# Shaping a minibinder against a DUF4362 protein

The target is a DUF4362 domain-containing protein from Bacillaceae, and the sequence used may cover only one domain. Its binding site consists of exposed strands and neighboring loops, which a 67-residue minibinder meets mainly with a strand and a helix.

Target sequence: MKIQYKKYALPIVSLALFTLIGCANNEKNNNKNETYTFEASKKRGDIIENNDKIYNIEKLDTFVENYNSNKDDSVRITKFNNKNEPIIIDLTVKKEKGSTSIYYDVDYTKTSEKHNENKDIQYSNNTCQKIQKDTGDNKVTYKLECPDTINLITAPK

Starting binder: MKIELTKVGSRYHFTFAGMRFELDADEHLRFFIRLLPDSEPKPLLGEEVALMYAGVREALAEIKAAQ

Predicted structure:
Amino acid sequence: MKIQYKKYALPIVSLALFTLIGCANNEKNNNKNETYTFEASKKRGDIIENNDKIYNIEKLDTFVENYNSNKDDSVRITKFNNKNEPIIIDLTVKKEKGSTSIYYDVDYTKTSEKHNENKDIQYSNNTCQKIQKDTGDNKVTYKLECPDTINLITAPK
Amino acid sequence: MKIELTKVGSRYHFTFAGMRFELDADEHLRFFIRLLPDSEPKPLLGEEVALMYAGVREALAEIKAAQ
Repeated sequence: MKIQYKKYALPIVSLALFTLIGCANNEKNNNKNETYTFEASKKRGDIIENNDKIYNIEKLDTFVENYNSNKDDSVRITKFNNKNEPIIIDLTVKKEKGSTSIYYDVDYTKTSEKHNENKDIQYSNNTCQKIQKDTGDNKVTYKLECPDTINLITAPK
Repeated sequence: MKIELTKVGSRYHFTFAGMRFELDADEHLRFFIRLLPDSEPKPLLGEEVALMYAGVREALAEIKAAQ
């Protein structure tokens, strides 16, 4: 039986059918499978925030739904600054002994931008207890409830 | 992978992927990681970063359980 994958398979197949031209780098050196350009992040299926545009936000809606249903899920949110430098956020629903929490892991190593007064922080983690979608008049804000509330992403309606 | 935390004052130090890091953690399971100044920075792949978070989380949990 043939497994049909969504749009990602189609572009890759098209590229292979015509002359190639692949990059000499082949975008994947064996030991380096991570690239963080906008196009690579989009191809990987990240939720992306770039210059007030949000891509793949429906994956965050699915993540919230899975959290509320005590189902495992993980998503990546990649936020680009105006220099196209990403901040990488990984959310993971974790079920443990009758409770469900969310790991909120942030990698700051790919941006030169200050992200707090202590700008030498390279990685951070928080274990959060809740994620919710807060719908306002003209925008939607996804919030994490940890010891403090974290505004994760704000999108237009 | 097992990460060993060494307490240095109110923080911890650890080695991962050939680099030395400082870990600042609180009782609310928040933590922040910085490369120590004497360590040469090297890029970490996304899978390496995920392993580092998991190892640190596990090591902190073991310390709390022993208290």

All structures and binding effects here, however plausible, are computed predictions and not measurements.

At the start, F31 and I33 on the binder's fourth strand form backbone hydrogen bonds with target Q122, Y123 and N125. The binder's helix lies alongside, over target Y103, D105 and Y123. Each round mutates the baseline, meaning the best binder so far.

## The helix and its neighbors

What happens with L45T and V49M? Loop residue L45 grazes target E34, while V49 on the helix rests against target Y123. Predicted affinity is lower, and the model cannot place the variant reliably. A longer side chain may crowd Y123, but the two effects cannot be separated.

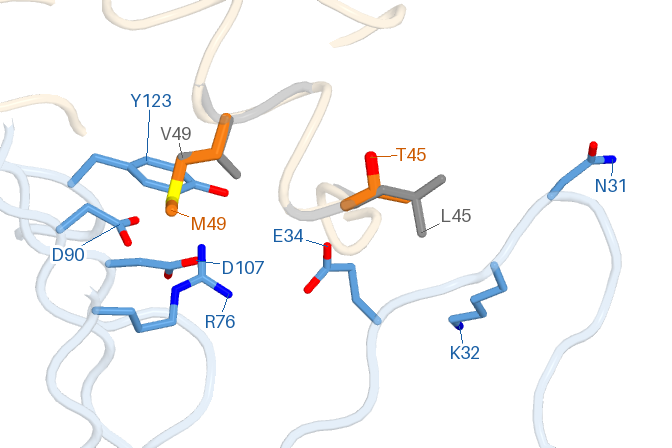
V49M and L45T are overlaid on the baseline pose, with old side chains gray, new ones orange, and target residues including E34 and Y123 blue. The close-ups each come from a single predicted structure, whose polar contacts are dashed; the text counts only contacts that most of the models share.

How does R57I fare? On the helix, R57 lies against target Y103 and forms a salt bridge with target D105. Computed binding goes down, with no dependable pose. Isoleucine lacks arginine's charge and reach, so it probably gives up the pairing with D105.

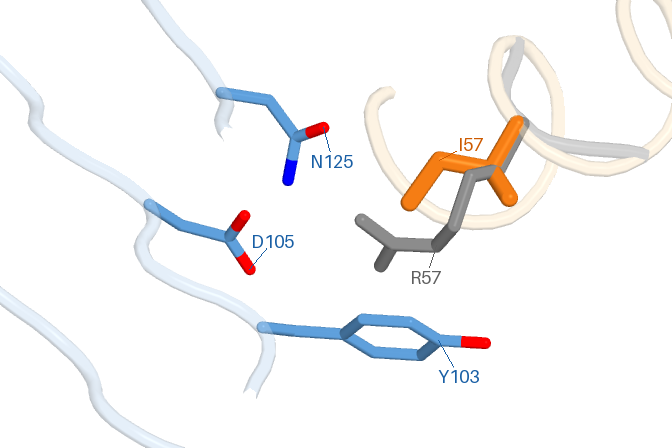
R57I is overlaid on the baseline pose beside target Y103, D105 and N125.

What about F32W, G46H and R57I together? Strand residue F32 covers target I121 and S124, helix residue G46 brushes target Y36, and R57 pairs with D105. By the model, this variant is less likely to bind, and its placement is uncertain. R57I is harmful alone, so little can be concluded about its companions.

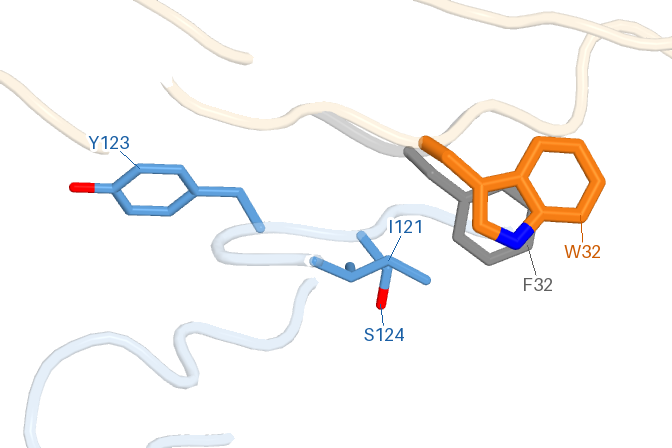
F32W is overlaid on the baseline pose near target I121, Y123 and S124.

## Where strand and helix meet the target

What do R30N and Y53F do? On the strand, R30 touches target N126 and P147 and forms a salt bridge with D148. On the helix, Y53 contacts target D105 and Y123 and hydrogen-bonds to the backbone of V106. Predicted affinity is much higher, and both mutations enter the baseline.

N30 now hydrogen-bonds to the backbone of target T127, while F53 lies against D105, Y123, S124 and N125. Losing the hydroxyl may let the ring settle closer to the target strand, though either mutation could account for the gain.

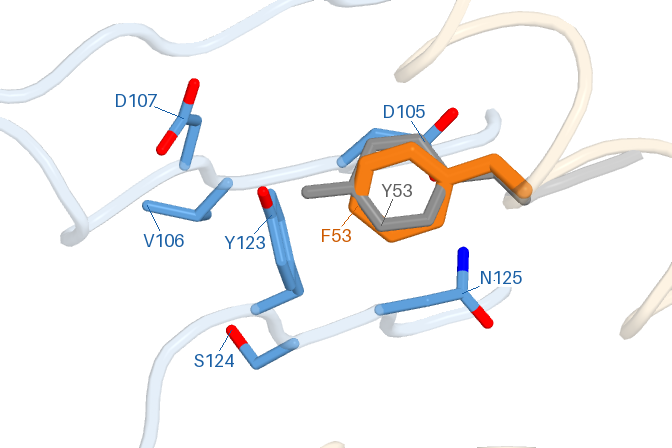
Y53F is shown among target D105, V106, Y123, S124 and N125.

Do the loop mutations A17V, P43E and L45T matter? Neither A17 nor P43 has a lasting target contact, and L45 now leans on target K32. Computed binding falls sharply, leaving no trustworthy pose. Replacing proline might loosen the loop, but the contacts do not identify a cause.

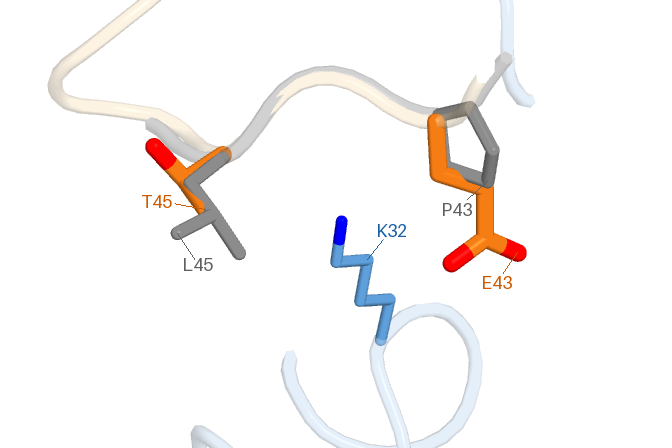
L45T and P43E are overlaid on the baseline pose near target K32.

What comes of R57F, which puts a ring where arginine meets target Y103 and D105? The variant is far less likely to bind, by the model, which finds no convincing placement. A ring could in principle stack on tyrosine, but it cannot complement aspartate's charge, and that is the likely loss.

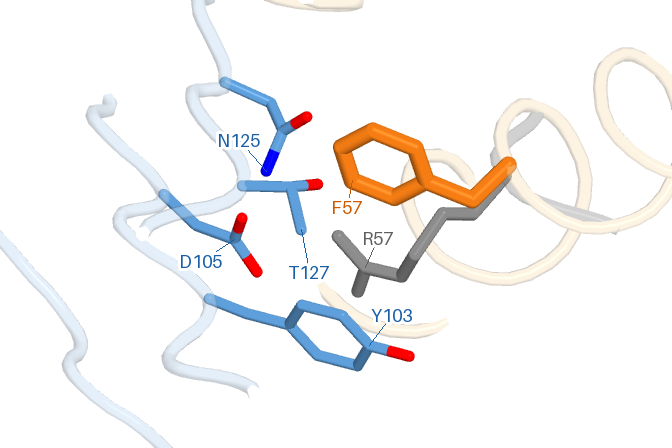
R57F is overlaid on the baseline pose beside target Y103, D105, N125 and T127.

How does the binder respond to F21E and P43W? F21, on the third strand, only skims target Q122 and Y123, and loop residue P43 has no regular partner. Predicted affinity is far lower, and the pose is unresolved. A charge in place of F21 may disturb the binder's own hydrophobic packing, although the loop change could also contribute.

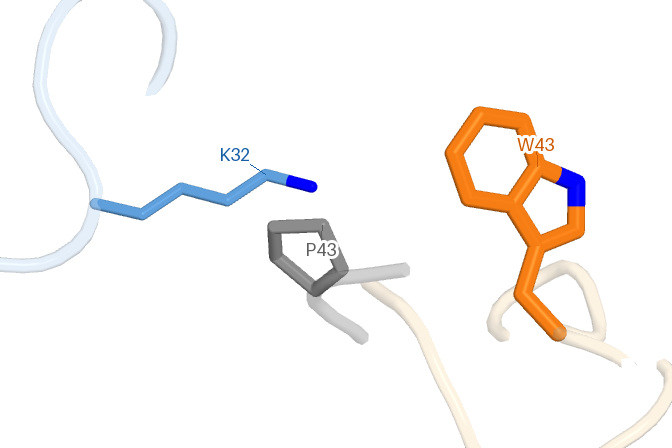
P43W is overlaid on the baseline pose near target K32.

## Along the pairing strand

What is the effect of F32Q, replacing the ring that lies over target I121 and S124? Computed binding goes up, and Q32 joins the baseline. Glutamine keeps the I121 contact but not the one with S124. A flexible polar side chain may suit this spot better than a ring, though the contacts alone do not explain the gain.

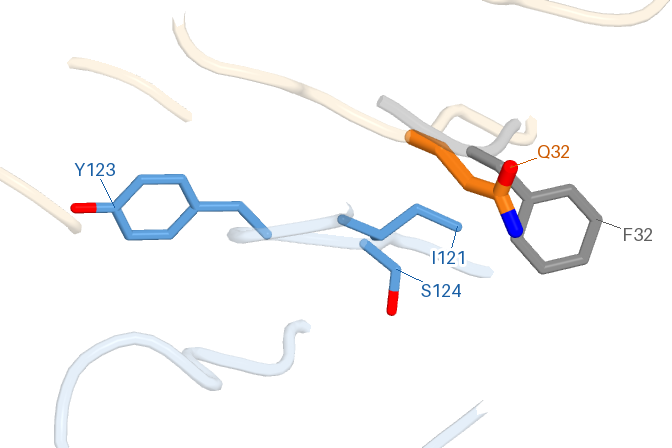
F32Q is shown with target I121, Y123 and S124.

Where do N30S, L45T and M52L lead? N30 touches target N126 and bonds to the T127 backbone, L45 has glancing contacts with target E27 and Y36, and helix residue M52 sits against target Y123. Predicted affinity is higher, so all three are carried forward.

S30 hydrogen-bonds to N126, L52 stays on Y123, and T45 has no consistent contact. The binder also shifts: its L35 trades a backbone hydrogen bond to target Q122 for packing against it, and its G46 loses a backbone hydrogen bond to target Y36. The overall fit may improve, but no single mutation can take the credit.

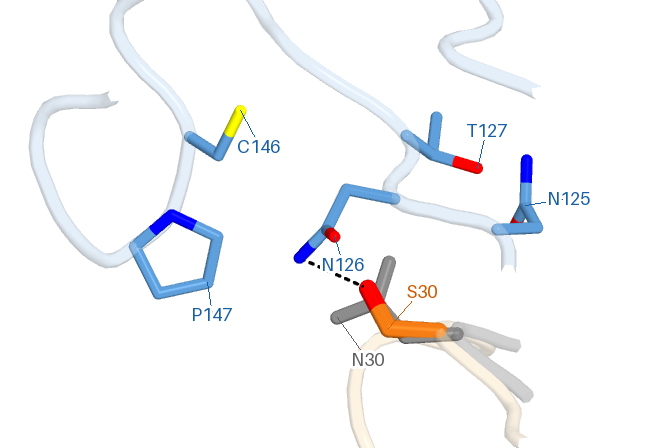
N30S is shown with target N125, N126, T127 and P147.

## The helix face and flanking loops

What if R57Q puts a neutral polar group where arginine contacts target Y103 and D105? Computed binding drops steeply, and no reliable pose emerges. Glutamine can donate hydrogen bonds, so the result suggests that polarity is not enough without arginine's charge or length.

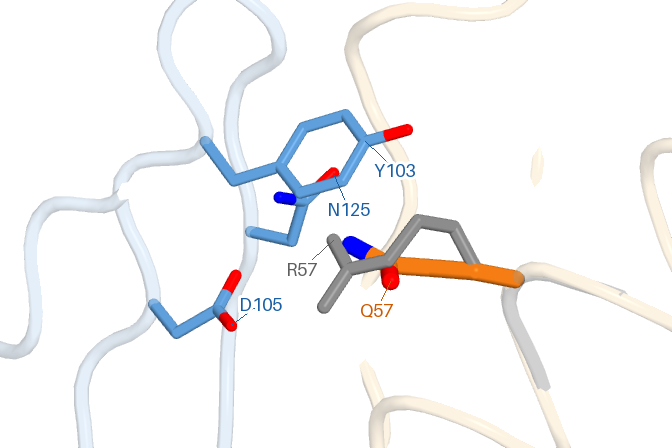
R57Q is overlaid on the baseline pose beside target Y103, D105 and N125.

How does F53L compare with the baseline? The F53 ring spans target D105, V106, Y123, S124 and N125. With leucine, predicted affinity is much lower. The binder moves, and L53 reaches only D105 and Y123, suggesting that this surface needs a broad, flat side chain.

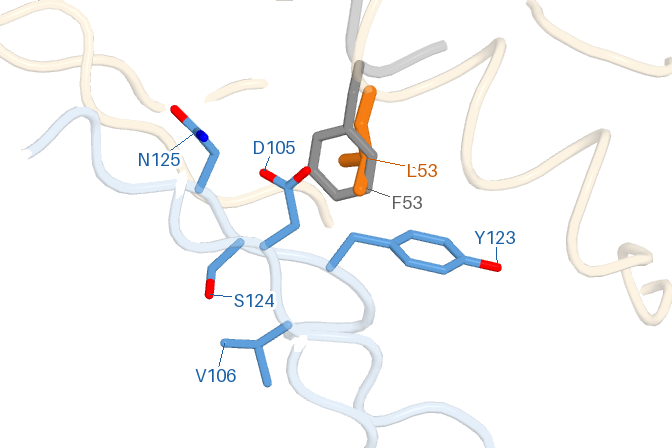
F53L is shown among target D105, V106, Y123, S124 and N125.

What follows from R34Q, V49L and R57L? Strand residue R34 lies along target D120 and I121, forming a salt bridge with D120. V49 meets target Y123, and R57 pairs with D105. The model rates binding far less likely and cannot settle on a pose. Removing both salt bridges is a plausible cause, although R34's share is not isolated.

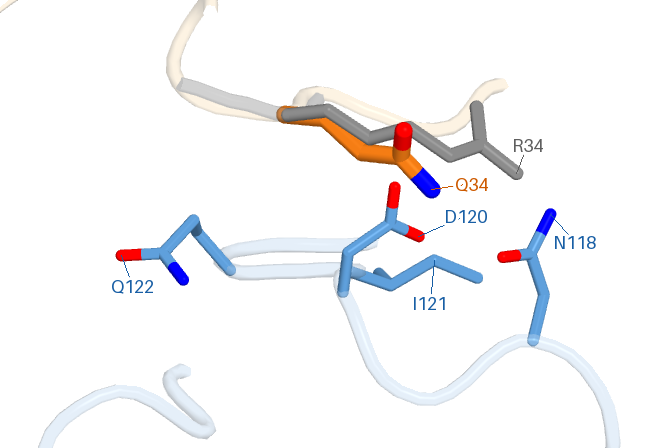
R34Q is overlaid on the baseline pose near target N118, D120, I121 and Q122.

And H28M with E47G? Loop residue H28 rests on target P147, while helix residue E47 has no stable target contact. Computed binding goes down a long way. The pose shifts, M28 does not hold P147, and binder L35 loses its packing on Q122. The lost contacts may matter, and glycine may also destabilize the helix.

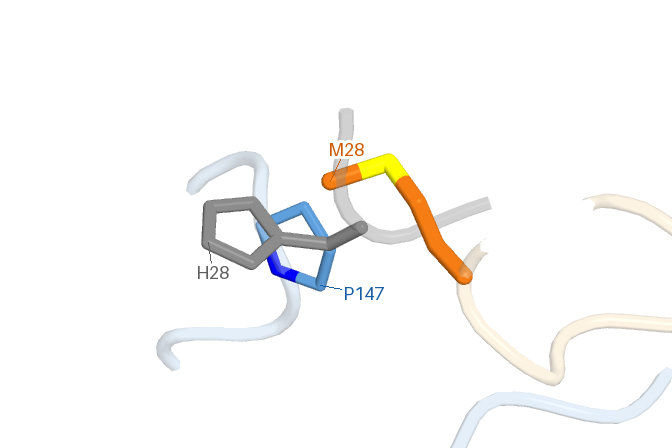
H28M is shown beside target P147.

What does E47D do on its own? It shortens a side chain with no persistent target partner while keeping the charge. Predicted affinity is far lower, with no credible placement. Contacts do not explain this. Aspartate, like glycine, favors helices less than glutamate does, which offers one possible reason.

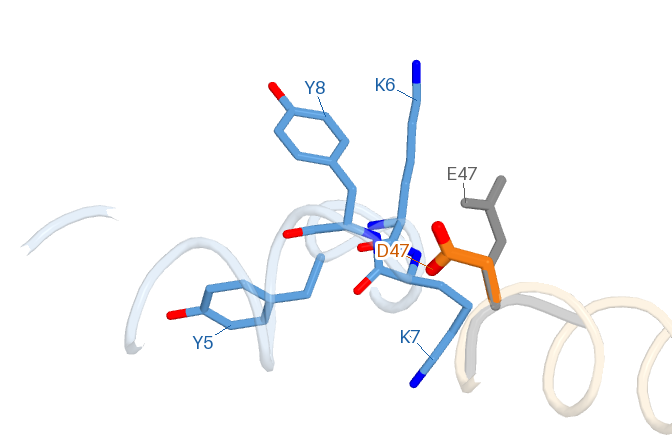
E47D is overlaid on the baseline pose near target Y5, K6, K7 and Y8.

How do H28F, L44F and F53L behave together? Loop residues H28 and L44 touch target P147 and Y123, respectively, and F53 spans the target strands. By the model, binding becomes much less likely. In the shifted pose, F28 keeps P147, F44 merely grazes K110 and Y123, and L53 again contacts only D105 and Y123. F53L may be enough to explain the loss.

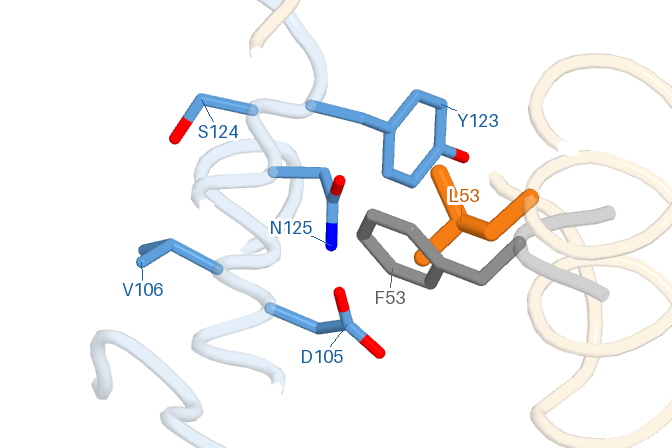
F53L is shown in this variant with target D105, V106, Y123, S124 and N125.

What results from E47W, F53M and R57W, all on the helix? E47 has no steady partner, F53 covers the patch around target Y123, and R57 engages target Y103 and D105. Computed binding is greatly reduced, and the pose is uncertain. Losing the ring at 53 and the charge at 57 probably contributes.

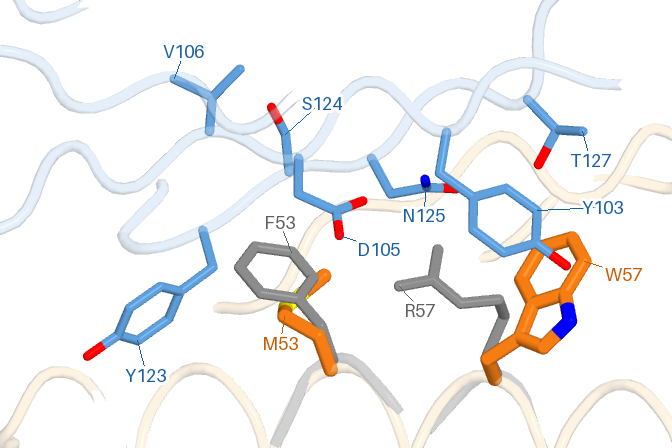
F53M and R57W are overlaid on the baseline pose near target Y103, D105, Y123 and N125.

What about G46W, E48Q and R57F? Early in the helix, G46 lightly touches target Y36 and E48 makes no lasting contact, while R57 farther along pairs with D105. Predicted affinity is much lower, without a dependable pose. R57F is costly by itself, so the other two remain hard to judge.

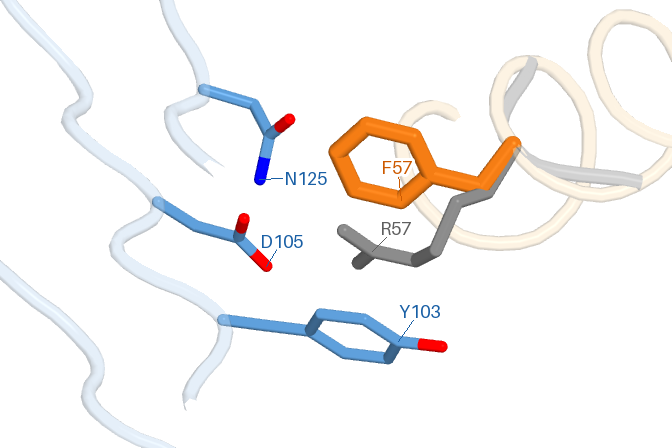
R57F is overlaid on the baseline pose with target Y103, D105 and N125.

## The whole interface

Which design ranks highest? It is the baseline from round nine, which differs from the start by R30S, F32Q, L45T, M52L and Y53F. Its predicted affinity is far higher than the starting binder's, and its interface is modelled with confidence.

Final binder: MKIELTKVGSRYHFTFAGMRFELDADEHLSFQIRLLPDSEPKPLTGEEVALLFAGVREALAEIKAAQ

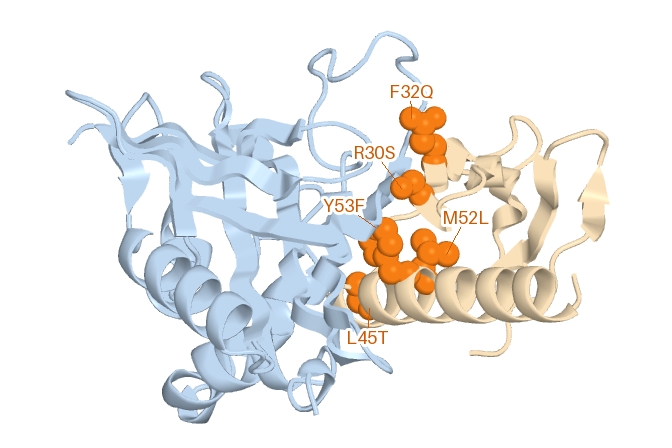
The final complex shows the target in pale blue and the binder in pale orange, with side chains that differ from the start as orange spheres.

What does this target want from a binder? The predictions favor a strand that pairs with the target backbone through F31 and I33, with hydrophobic I33, L44, V49 and L52 gathered around target Y123. The clearest preferences are phenylalanine at binder position 53, spanning the target strands, and arginine at 57, reaching target Y103 and D105. Glutamine is preferred to phenylalanine at 32. The best design also has a small polar residue at 30 beside target N126, H28 against target P147 and R34 paired with target D120, though these positions are tested only in combinations.

The predictions argue against neutral residues at 57 and against giving up the ring at 53. They also favor keeping glutamate at 47, where even a conservative change is costly despite the lack of a steady target contact.